Side-chain changes in a nanobody against a cupin domain protein

The target was a cupin domain-containing protein from Comamonadaceae, and the sequence used may cover only one of its domains.

Target sequence: MADIKPLLAPEEILQALKESIRPGVPSFFKLRTQLPAAGRSDVPIAATERMTVILKSYAEGGENEIHAHPHEDHVFVVLQGQASFYGPRGELKIADPYDGVVLPAGTFYRFISSGEVPLVMLRVGCAEAGSDIFARIRLDGEPLPANSTENRQVTPVLSSKWFPAVAA

The site consisted mostly of loops, with exposed backbone, nonpolar side chains and a few charges. The binder was a nanobody that met it with all three CDR loops.

Starting nanobody: QVQLVESGGGLVQAGGSLRLSCGASGTLDTVLLNGWYRQASGKQRELVASIFGNGDTLYADSVKGRFTISRDNAKNTVYLQMNSLKPEDTAVYYCKAAGLRNLELERYWGQGTQVTVSS

Computed backbone of the complex, before any changes:
Amino acid sequence: MADIKPLLAPEEILQALKESIRPGVPSFFKLRTQLPAAGRSDVPIAATERMTVILKSYAEGGENEIHAHPHEDHVFVVLQGQASFYGPRGELKIADPYDGVVLPAGTFYRFISSGEVPLVMLRVGCAEAGSDIFARIRLDGEPLPANSTENRQVTPVLSSKWFPAVAA
Amino acid sequence: QVQLVESGGGLVQAGGSLRLSCGASGTLDTVLLNGWYRQASGKQRELVASIFGNGDTLYADSVKGRFTISRDNAKNTVYLQMNSLKPEDTAVYYCKAAGLRNLELERYWGQGTQVTVSS
């Protein structure tokens, strides 16, 4: 199978999501991605004006610092690997495959990939149309820039492996 | 616009208590956090305590166990209860609010109230 084209900038991800919108028409999808050997990879899957669906993968590095999304409720569902979620006081919650979390807008969190295989999570977000869904804030309420070191640690390097491991 | 006004500062002896209040004029559509900060003479402003929209709190290590932040939504007021005060708590105390209005992130600071703890 041909390699995916990793999207590195939030603007590229947002543009791909906007281009995927099909007004009044259902979007059926299968969850598939090429896995990174290092860093993180975000694959836009589907969107409406209010909802986004992204398949996220993490190998080594690329996890964000603690932050909140001021406009967006979102959910993570772990599909592979393990995520360790942390709240603002260091409250730890481990998520294994098919565990999930709903994060209301304004909730501070971070996670790390803590398993022995790359972390794969389904991410679904919901916000009012026109919201800046990529806005993030720090614990002090100040904006967290998208290109800060807190948001990127490693440029993604693609591996030969895929999720799921057995392609259809 | 939102204005924040602190009150309750003053002079107190070590070991004493004070309760600071931060009243807000106006409202945010969504409150993301309220906080108390302090600035001692010649030093940078530092976080003392935060209370988030969901009610969770966060404290600086230097005040943990002595100070308590709380919020009364009906009165649109945030409090900082300061117990077992020490001279090193002497500072100007500022309240902060961050939240959304018309889908925009807005941040506001109070003018500050002086707290002086005598030895």
């Amino acid at each position: 199978m041909a390699d995916i084209k990793p999207l590195l900038a939030p603007e590229e991800i947002l543009q791909a999501l906007k281009e995927s919108i099909r007004p009044g028409v259902p979007s059926f999808f299968k969850l598939r991605t090429q896995l990174p050997a290092a860093g993180r990879s975000d694959v836009p899957i589907a969107a409406t004006e209010r909802m986004t669906v992204i398949l996220k993968s993490y190998a080594e590095g690329g996890e964000n610092e603690i932050h909140a999304h001021p406009h967006e409720d979102h959910v993570f569902v772990v599909l592979q690997g393990q995520a360790s979620f942390y709240g603002p006081r260091g409250e730890l919650k481990i998520a294994d495959p098919y565990d999930g979390v709903v994060l209301p807008a304004g909730t501070f969190y971070r996670f790390i990939s803590s398993g022995e295989v790359p972390l794969v999570m389904l991410r679904v977000g919901c916000a009012e149309a026109g919201s800046d869904i990529f806005a993030r804030i720090r614990l002090d309420g100040e904006p967290l820039p998208a290109n800060s070191t807190e948001n990127r640690q490693v440029t993604p390097v693609l591996s030969s492996k895929w999720f799921p491991a057995v392609a259809a | 616009q939102v204005q924040l006004v602190e009150s309750g500062g003053g002079l107190v002896q070590a070991g004493g208590s004070l309760r600071l209040s931060c009243g807000a004029s106006g409202t945010l559509d969504t409150v993301l956090l309220n906080g108390w900060y302090r600035q001692a003479s010649g030093k940078q402003r530092e976080l003392v305590a935060s209370i988030f929209g969901n009610g969770d709190t966060l404290y600086a290590d230097s005040v943990k166990g002595r100070f308590t932040i709380s919020r009364d939504n009906a009165k649109n007021t945030v409090y900082l209860q300061m117990n077992s005060l020490k001279p090193e708590d002497t500072a100007v105390y500022y309240c902060k609010a961050a939240g959304l209005r018309n889908l925009e992130l807005e941040r506001y600071w109070g003018q500050g109230t002086q707290v002086t703890v005598s030895s």

Residues were numbered sequentially along each chain, without an antibody scheme. All structures and binding effects were predicted, not measured, and may be mistaken. Each design was built on and compared with the best one so far, called the reference.

1. The first design combined p.Leu33His in CDR1 with p.Arg107Lys in CDR3. Leu33 had rested against target Phe108, Asp140 and Gly141, while Arg107 had lain along target Gly141 to Pro143, forming a salt bridge with Glu142. The pair was predicted to be severely damaging and was dropped. No reliable binding geometry emerged. Lysine kept the charge, so the polar ring at 33 was a plausible culprit, but neither change was tested alone.

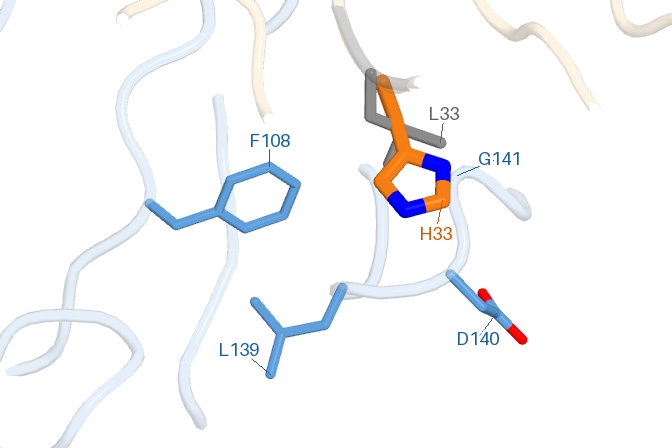
The p.Leu33His variant laid onto the earlier pose near target Phe108 and Leu139 to Gly141, with the old side chain gray, the new one orange and target residues blue. Here and below, any dashes link polar atoms that lie close in one sampled model; the text follows the consensus of the predictions, so the two can differ.

2. The change p.Leu100His replaced a CDR3 leucine that touched target Pro70 and His71. This design underperformed badly in silico, leaving the reference in place. It could not be positioned on the target with confidence. A polar imidazole may have been a poor substitute for leucine against the nonpolar proline ring.

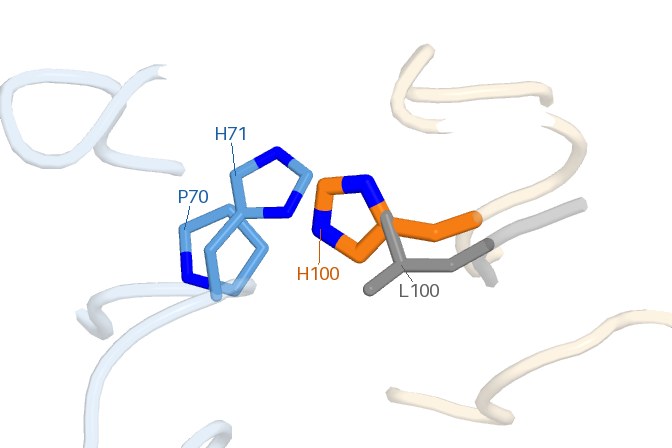
The p.Leu100His variant superimposed on the earlier pose, with target Pro70 and His71.

3. In CDR1, p.Leu32Phe enlarged a side chain that contacted target Pro70 and Ile137. The modelled interaction got stronger, and the design became the reference. Phe32 kept both partners and also reached target Gly106, although Leu100 lost touch with target His71 and Arg107 stopped packing against target Glu142. The flat ring probably covered this nonpolar patch more fully, helped by the room that a glycine leaves.

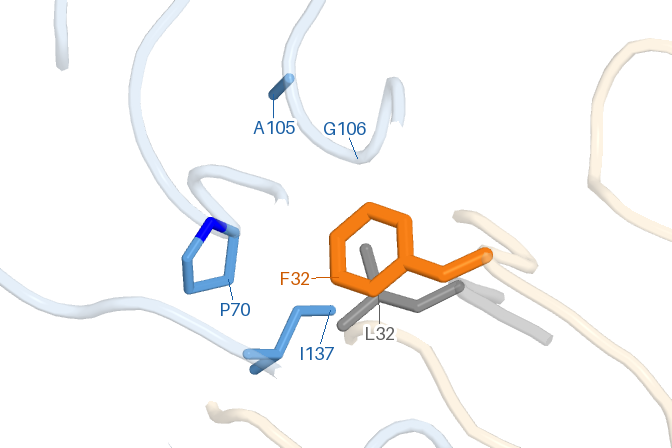
The p.Leu32Phe change beside target Pro70, Ala105, Gly106 and Ile137.

4. Two side chains were shortened by p.Leu33Val and p.Arg107Asn. In the reference, Leu33 met target Phe108 and Asp140, and Arg107 met target Gly141 and Pro143 while pairing with Glu142. The combination was predicted to be advantageous, and both changes were carried forward. Val33 only grazed target Leu139 to Gly141. Asn107 gave up the salt bridge but hydrogen-bonded to the backbone of target Gly141 and packed against Glu142. Shorter residues may have let this target loop settle more comfortably, though the credit could not be divided.

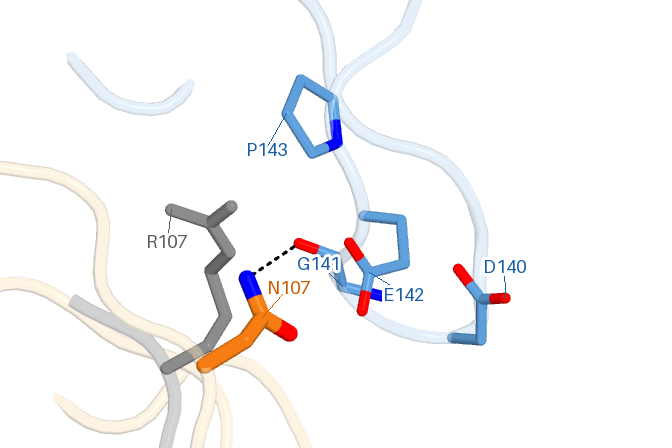
The p.Arg107Asn change with target Asp140, Gly141, Glu142 and Pro143.

5. With p.Phe32Ile, a branched aliphatic residue replaced the ring that lay on target Pro70, Gly106 and Ile137. The change was predicted to destabilize the complex, so Phe32 stayed. Ile32 retained those partners and added target Phe108, meaning that lost contacts did not explain the result. Its shape perhaps fitted less closely than a flat ring.

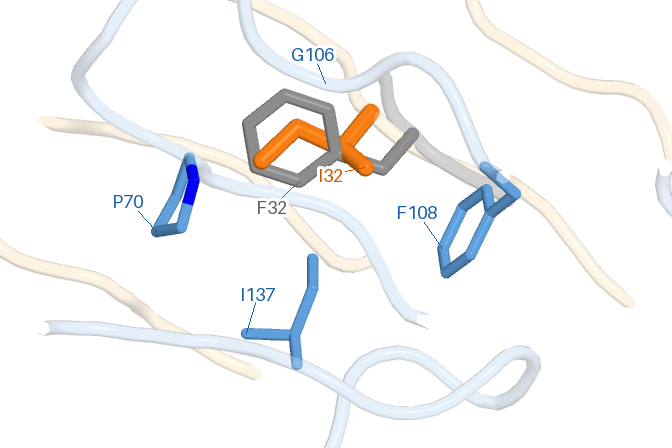
The p.Phe32Ile change among target Pro70, Gly106, Phe108 and Ile137.

6. This design paired p.Val33Glu with p.Phe52Tyr in CDR2. Val33 had skimmed target Leu139 to Gly141, and Phe52 had sat against target Pro88, Phe108 and Leu139. The modelled interaction got much weaker, and neither change was kept. The nanobody adopted a different pose, with hydrogen bonds from Glu33 to target His71 and from Tyr52 to target Asp132. An acid near target Asp140, a hydroxyl in a nonpolar cluster, or both could have disfavored the original arrangement.

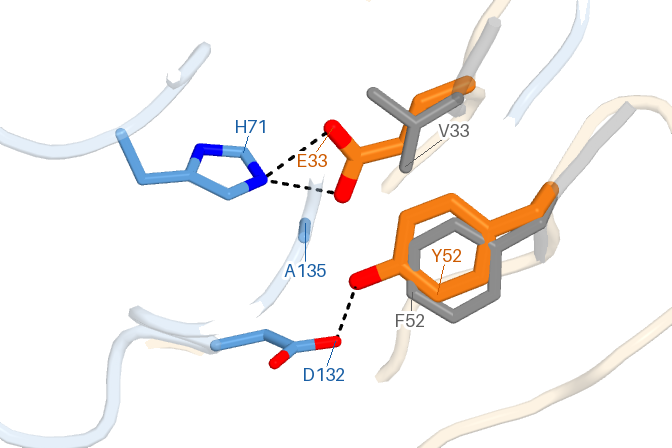
The p.Phe52Tyr and p.Val33Glu changes, with the old binder laid onto the new pose, near target His71, Asp132 and Ala135.

7. The CDR2 change p.Asp56Tyr removed an acid that touched target Arg89 and lay close to the like charge of target Glu91. The design fell far short of the reference in silico and was set aside. Tyr56 packed against target Pro88 and Arg89. Losing the attraction to the arginine, or adding bulk, may have cost more than was gained by easing repulsion from the glutamate.

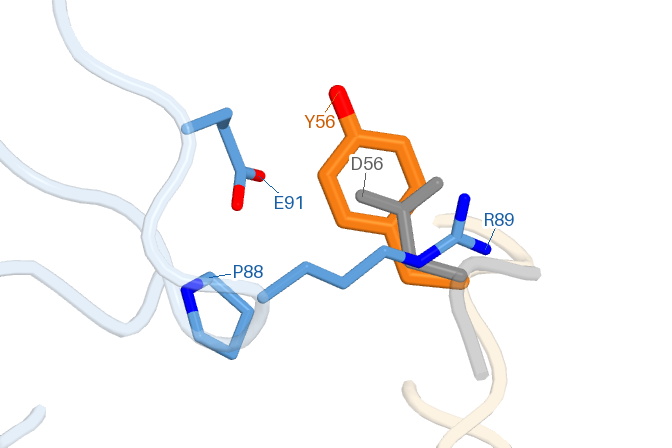
The p.Asp56Tyr change next to target Pro88, Arg89 and Glu91.

8. The change p.Leu100Val trimmed a residue that now contacted only target Pro70. It was predicted to be damaging, and leucine was retained. Val100 still touched the proline, and Leu103 gained contact with target Glu128, but Lys96 and Asn107 both lost their packing against target Glu142. The shorter, beta-branched side chain may have shifted how CDR3 sat.

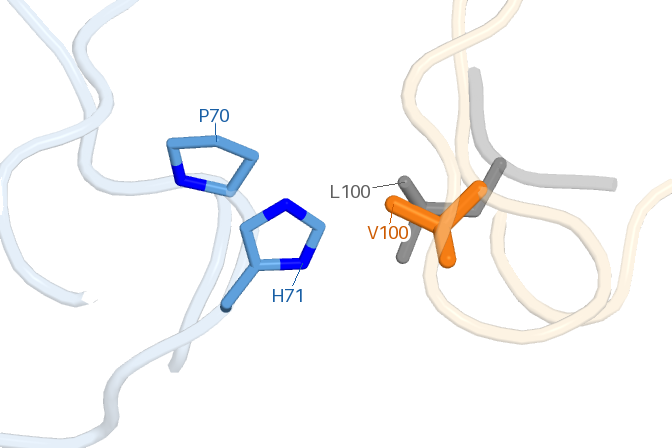
The p.Leu100Val change beside target Pro70 and His71.

9. Here p.Phe32Tyr accompanied p.Leu105Trp in CDR3. Phe32 had covered target Pro70, Gly106 and Ile137, while Leu105 had bridged target Ile137 and Pro143. Together the changes were predicted to destabilize the complex greatly, and both were discarded. The model gave no trustworthy pose. Enlarging two residues that shared target Ile137 could have crowded the interface, although either change might have sufficed.

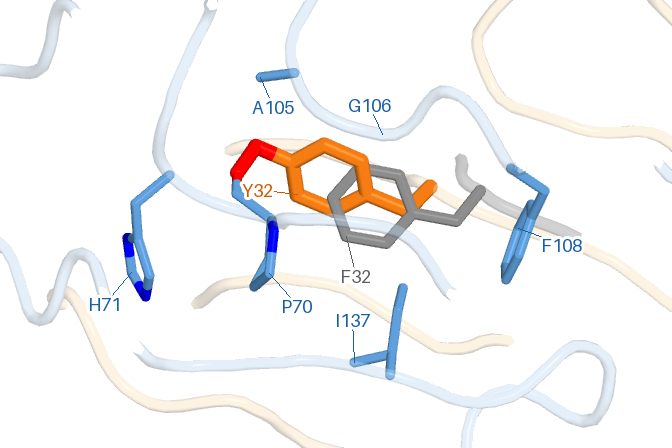
The p.Phe32Tyr change with target Pro70, His71, Ala105, Gly106, Phe108 and Ile137.

10. A single change, p.Leu105Met, put an unbranched chain where leucine had met target Ile137 and Pro143. The design underperformed in silico and was not adopted. Met105 kept target Ile137 but exchanged Pro143 for Pro70, and Asn107 no longer packed against target Glu142. Leucine's compact, branched shape seemed better suited to holding this end of the target loop.

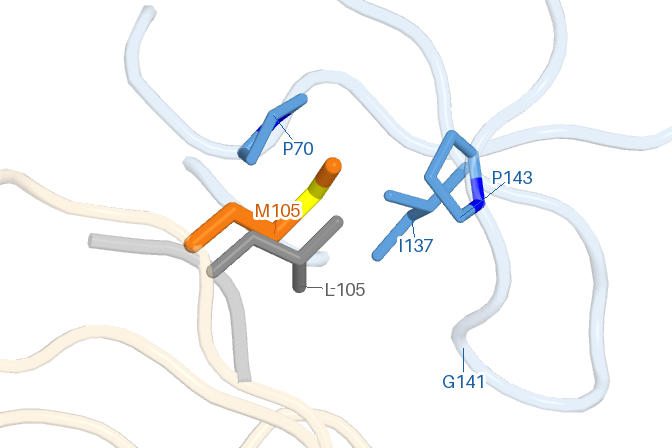
The p.Leu105Met change among target Pro70, Ile137, Gly141 and Pro143.

11. The changes p.Thr57Gln in CDR2 and p.Leu103Lys in CDR3 altered two peripheral residues. Thr57 had only brushed target Arg89, and Leu103 had been similarly loose against target His71. The design outperformed the reference in silico and replaced it, carrying both changes. Gln57 remained in marginal contact with target Arg89, whereas Lys103 formed a salt bridge with target Glu128. That new charge pair was a plausible source of the gain, but no design separated the two changes.

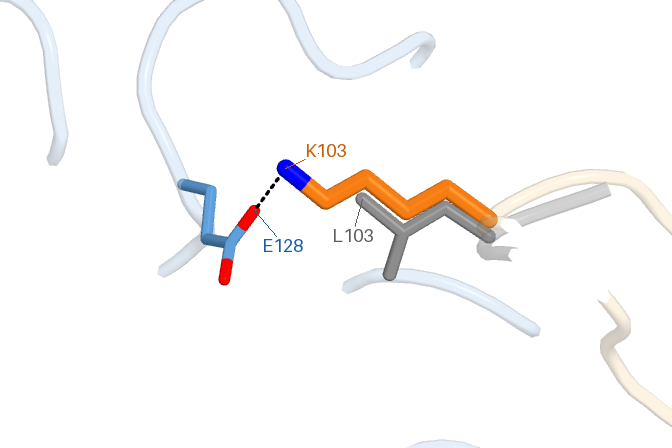
The p.Leu103Lys change with target Glu128.

12. In CDR3, p.Ala98Tyr placed a large ring where a methyl group had touched target Gly141. This was predicted to be highly damaging, so alanine stayed. No dependable placement of the nanobody was found. Alanine's contact with a glycine implied a close approach to the target backbone, probably leaving no room for tyrosine.

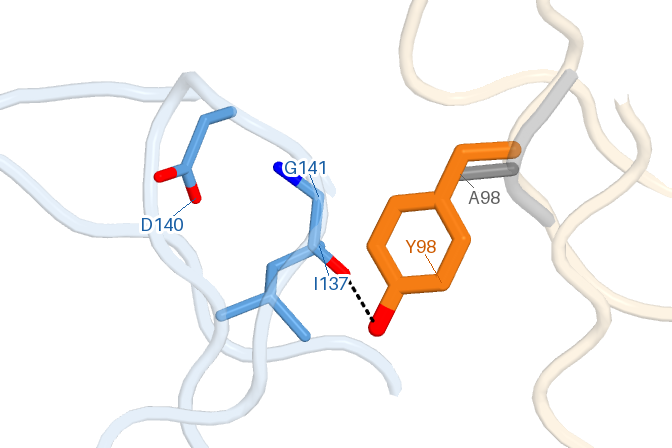
The p.Ala98Tyr change near target Ile137, Asp140 and Gly141.

13. This design joined p.Phe32Tyr to p.Leu105Thr. As before, Phe32 had contacted target Pro70, Gly106 and Ile137, and Leu105 had contacted target Ile137 and Pro143. The modelled interaction became far weaker, and the reference stood. Tyr32 kept the old partners, added target Phe108 and hydrogen-bonded to the backbone of target Pro70. Thr105 touched only that proline, and Leu58 lost target Arg89. The missing packing at 105 may have outweighed the new bond. Tyr32 appeared only alongside changes at 105, so its own effect remained unknown.

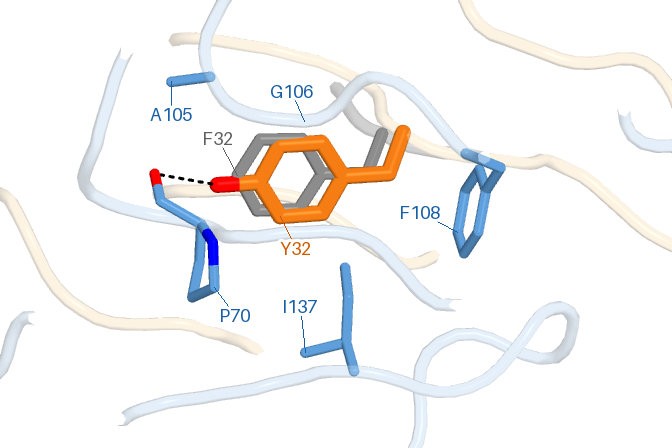
The p.Phe32Tyr change beside target Pro70, Ala105, Gly106, Phe108 and Ile137.

14. The change p.Val33Trp greatly enlarged a residue in light contact with target Leu139 to Gly141. The design did much worse in silico and was dropped. Trp33 packed against target Phe108, Asp140 and Gly141 and hydrogen-bonded to the backbone of Leu139. Binder Tyr37 and Leu47 also reached target Asp140, and Leu105 reached target Pro70. However, Asp56 lost its salt bridge with target Arg89, Leu58 left the same arginine, and Asn107 lost its bond to target Gly141. The bulky indole probably levered the binder away from these established contacts.

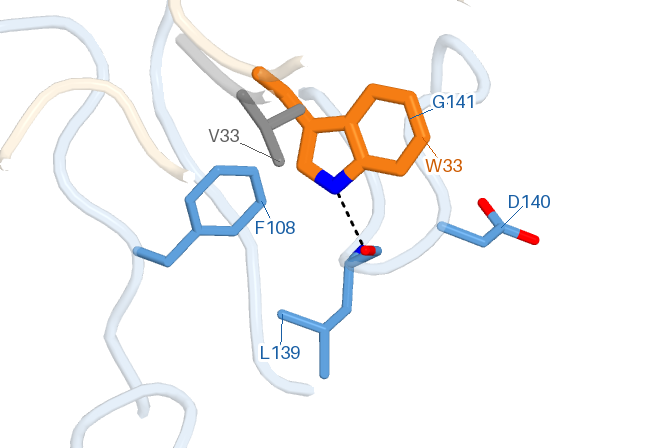
The p.Val33Trp change with target Phe108, Leu139, Asp140 and Gly141.

15. The changes p.Phe32Trp and p.Leu58Tyr introduced larger aromatics in CDR1 and CDR2. Phe32 had lain on target Pro70, Gly106 and Ile137, and Leu58 on target Arg89. The pair was predicted to be strongly destabilizing, and neither was retained. With no credible pose, contacts could not explain the result, though excess bulk at either position was possible.

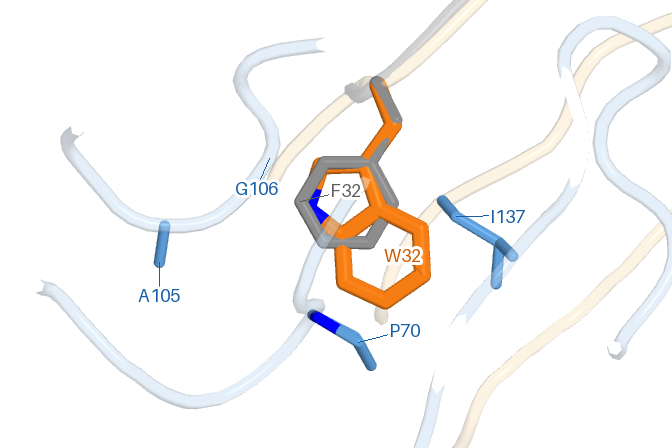
The p.Phe32Trp change near target Pro70, Ala105, Gly106 and Ile137.

The best design overall was design 11, carrying p.Leu32Phe, p.Leu33Val, p.Thr57Gln, p.Leu103Lys and p.Arg107Asn. It far outperformed the starting nanobody in silico, and its interface was predicted with confidence.

Final nanobody: QVQLVESGGGLVQAGGSLRLSCGASGTLDTVFVNGWYRQASGKQRELVASIFGNGDQLYADSVKGRFTISRDNAKNTVYLQMNSLKPEDTAVYYCKAAGLRNKELENYWGQGTQVTVSS

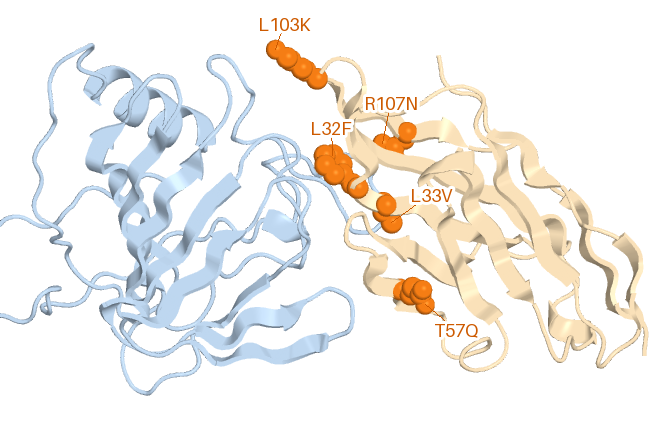
The whole final complex, with the target pale blue, the binder pale orange and side chains that differ from the start as orange spheres.

The predictions favored closely fitted nonpolar side chains at the core. Binder Phe32 covered target Pro70, Gly106 and Ile137, and Phe52 sat against target Pro88, Phe108 and Leu139. Leucine was preferred at 100, against target Pro70, and at 105, spanning target Ile137 and Pro143. Beside target Gly141, the favored design kept positions 33 and 98 small, as valine and alanine.

Polar contacts surrounded this core. Binder Lys96 bonded to the backbone of target Asp140 and paired with Glu142, while Asn107 bonded to the backbone of target Gly141. Lys103 paired with target Glu128, and Asp56 paired with target Arg89, which Leu58 also touched. The predictions argued against large rings at 33, 56 and 98, histidine or valine at 100, isoleucine at 32 and methionine at 105. They also disfavored designs that gained new contacts at the expense of those with target Arg89 and the loop from Gly141 to Pro143.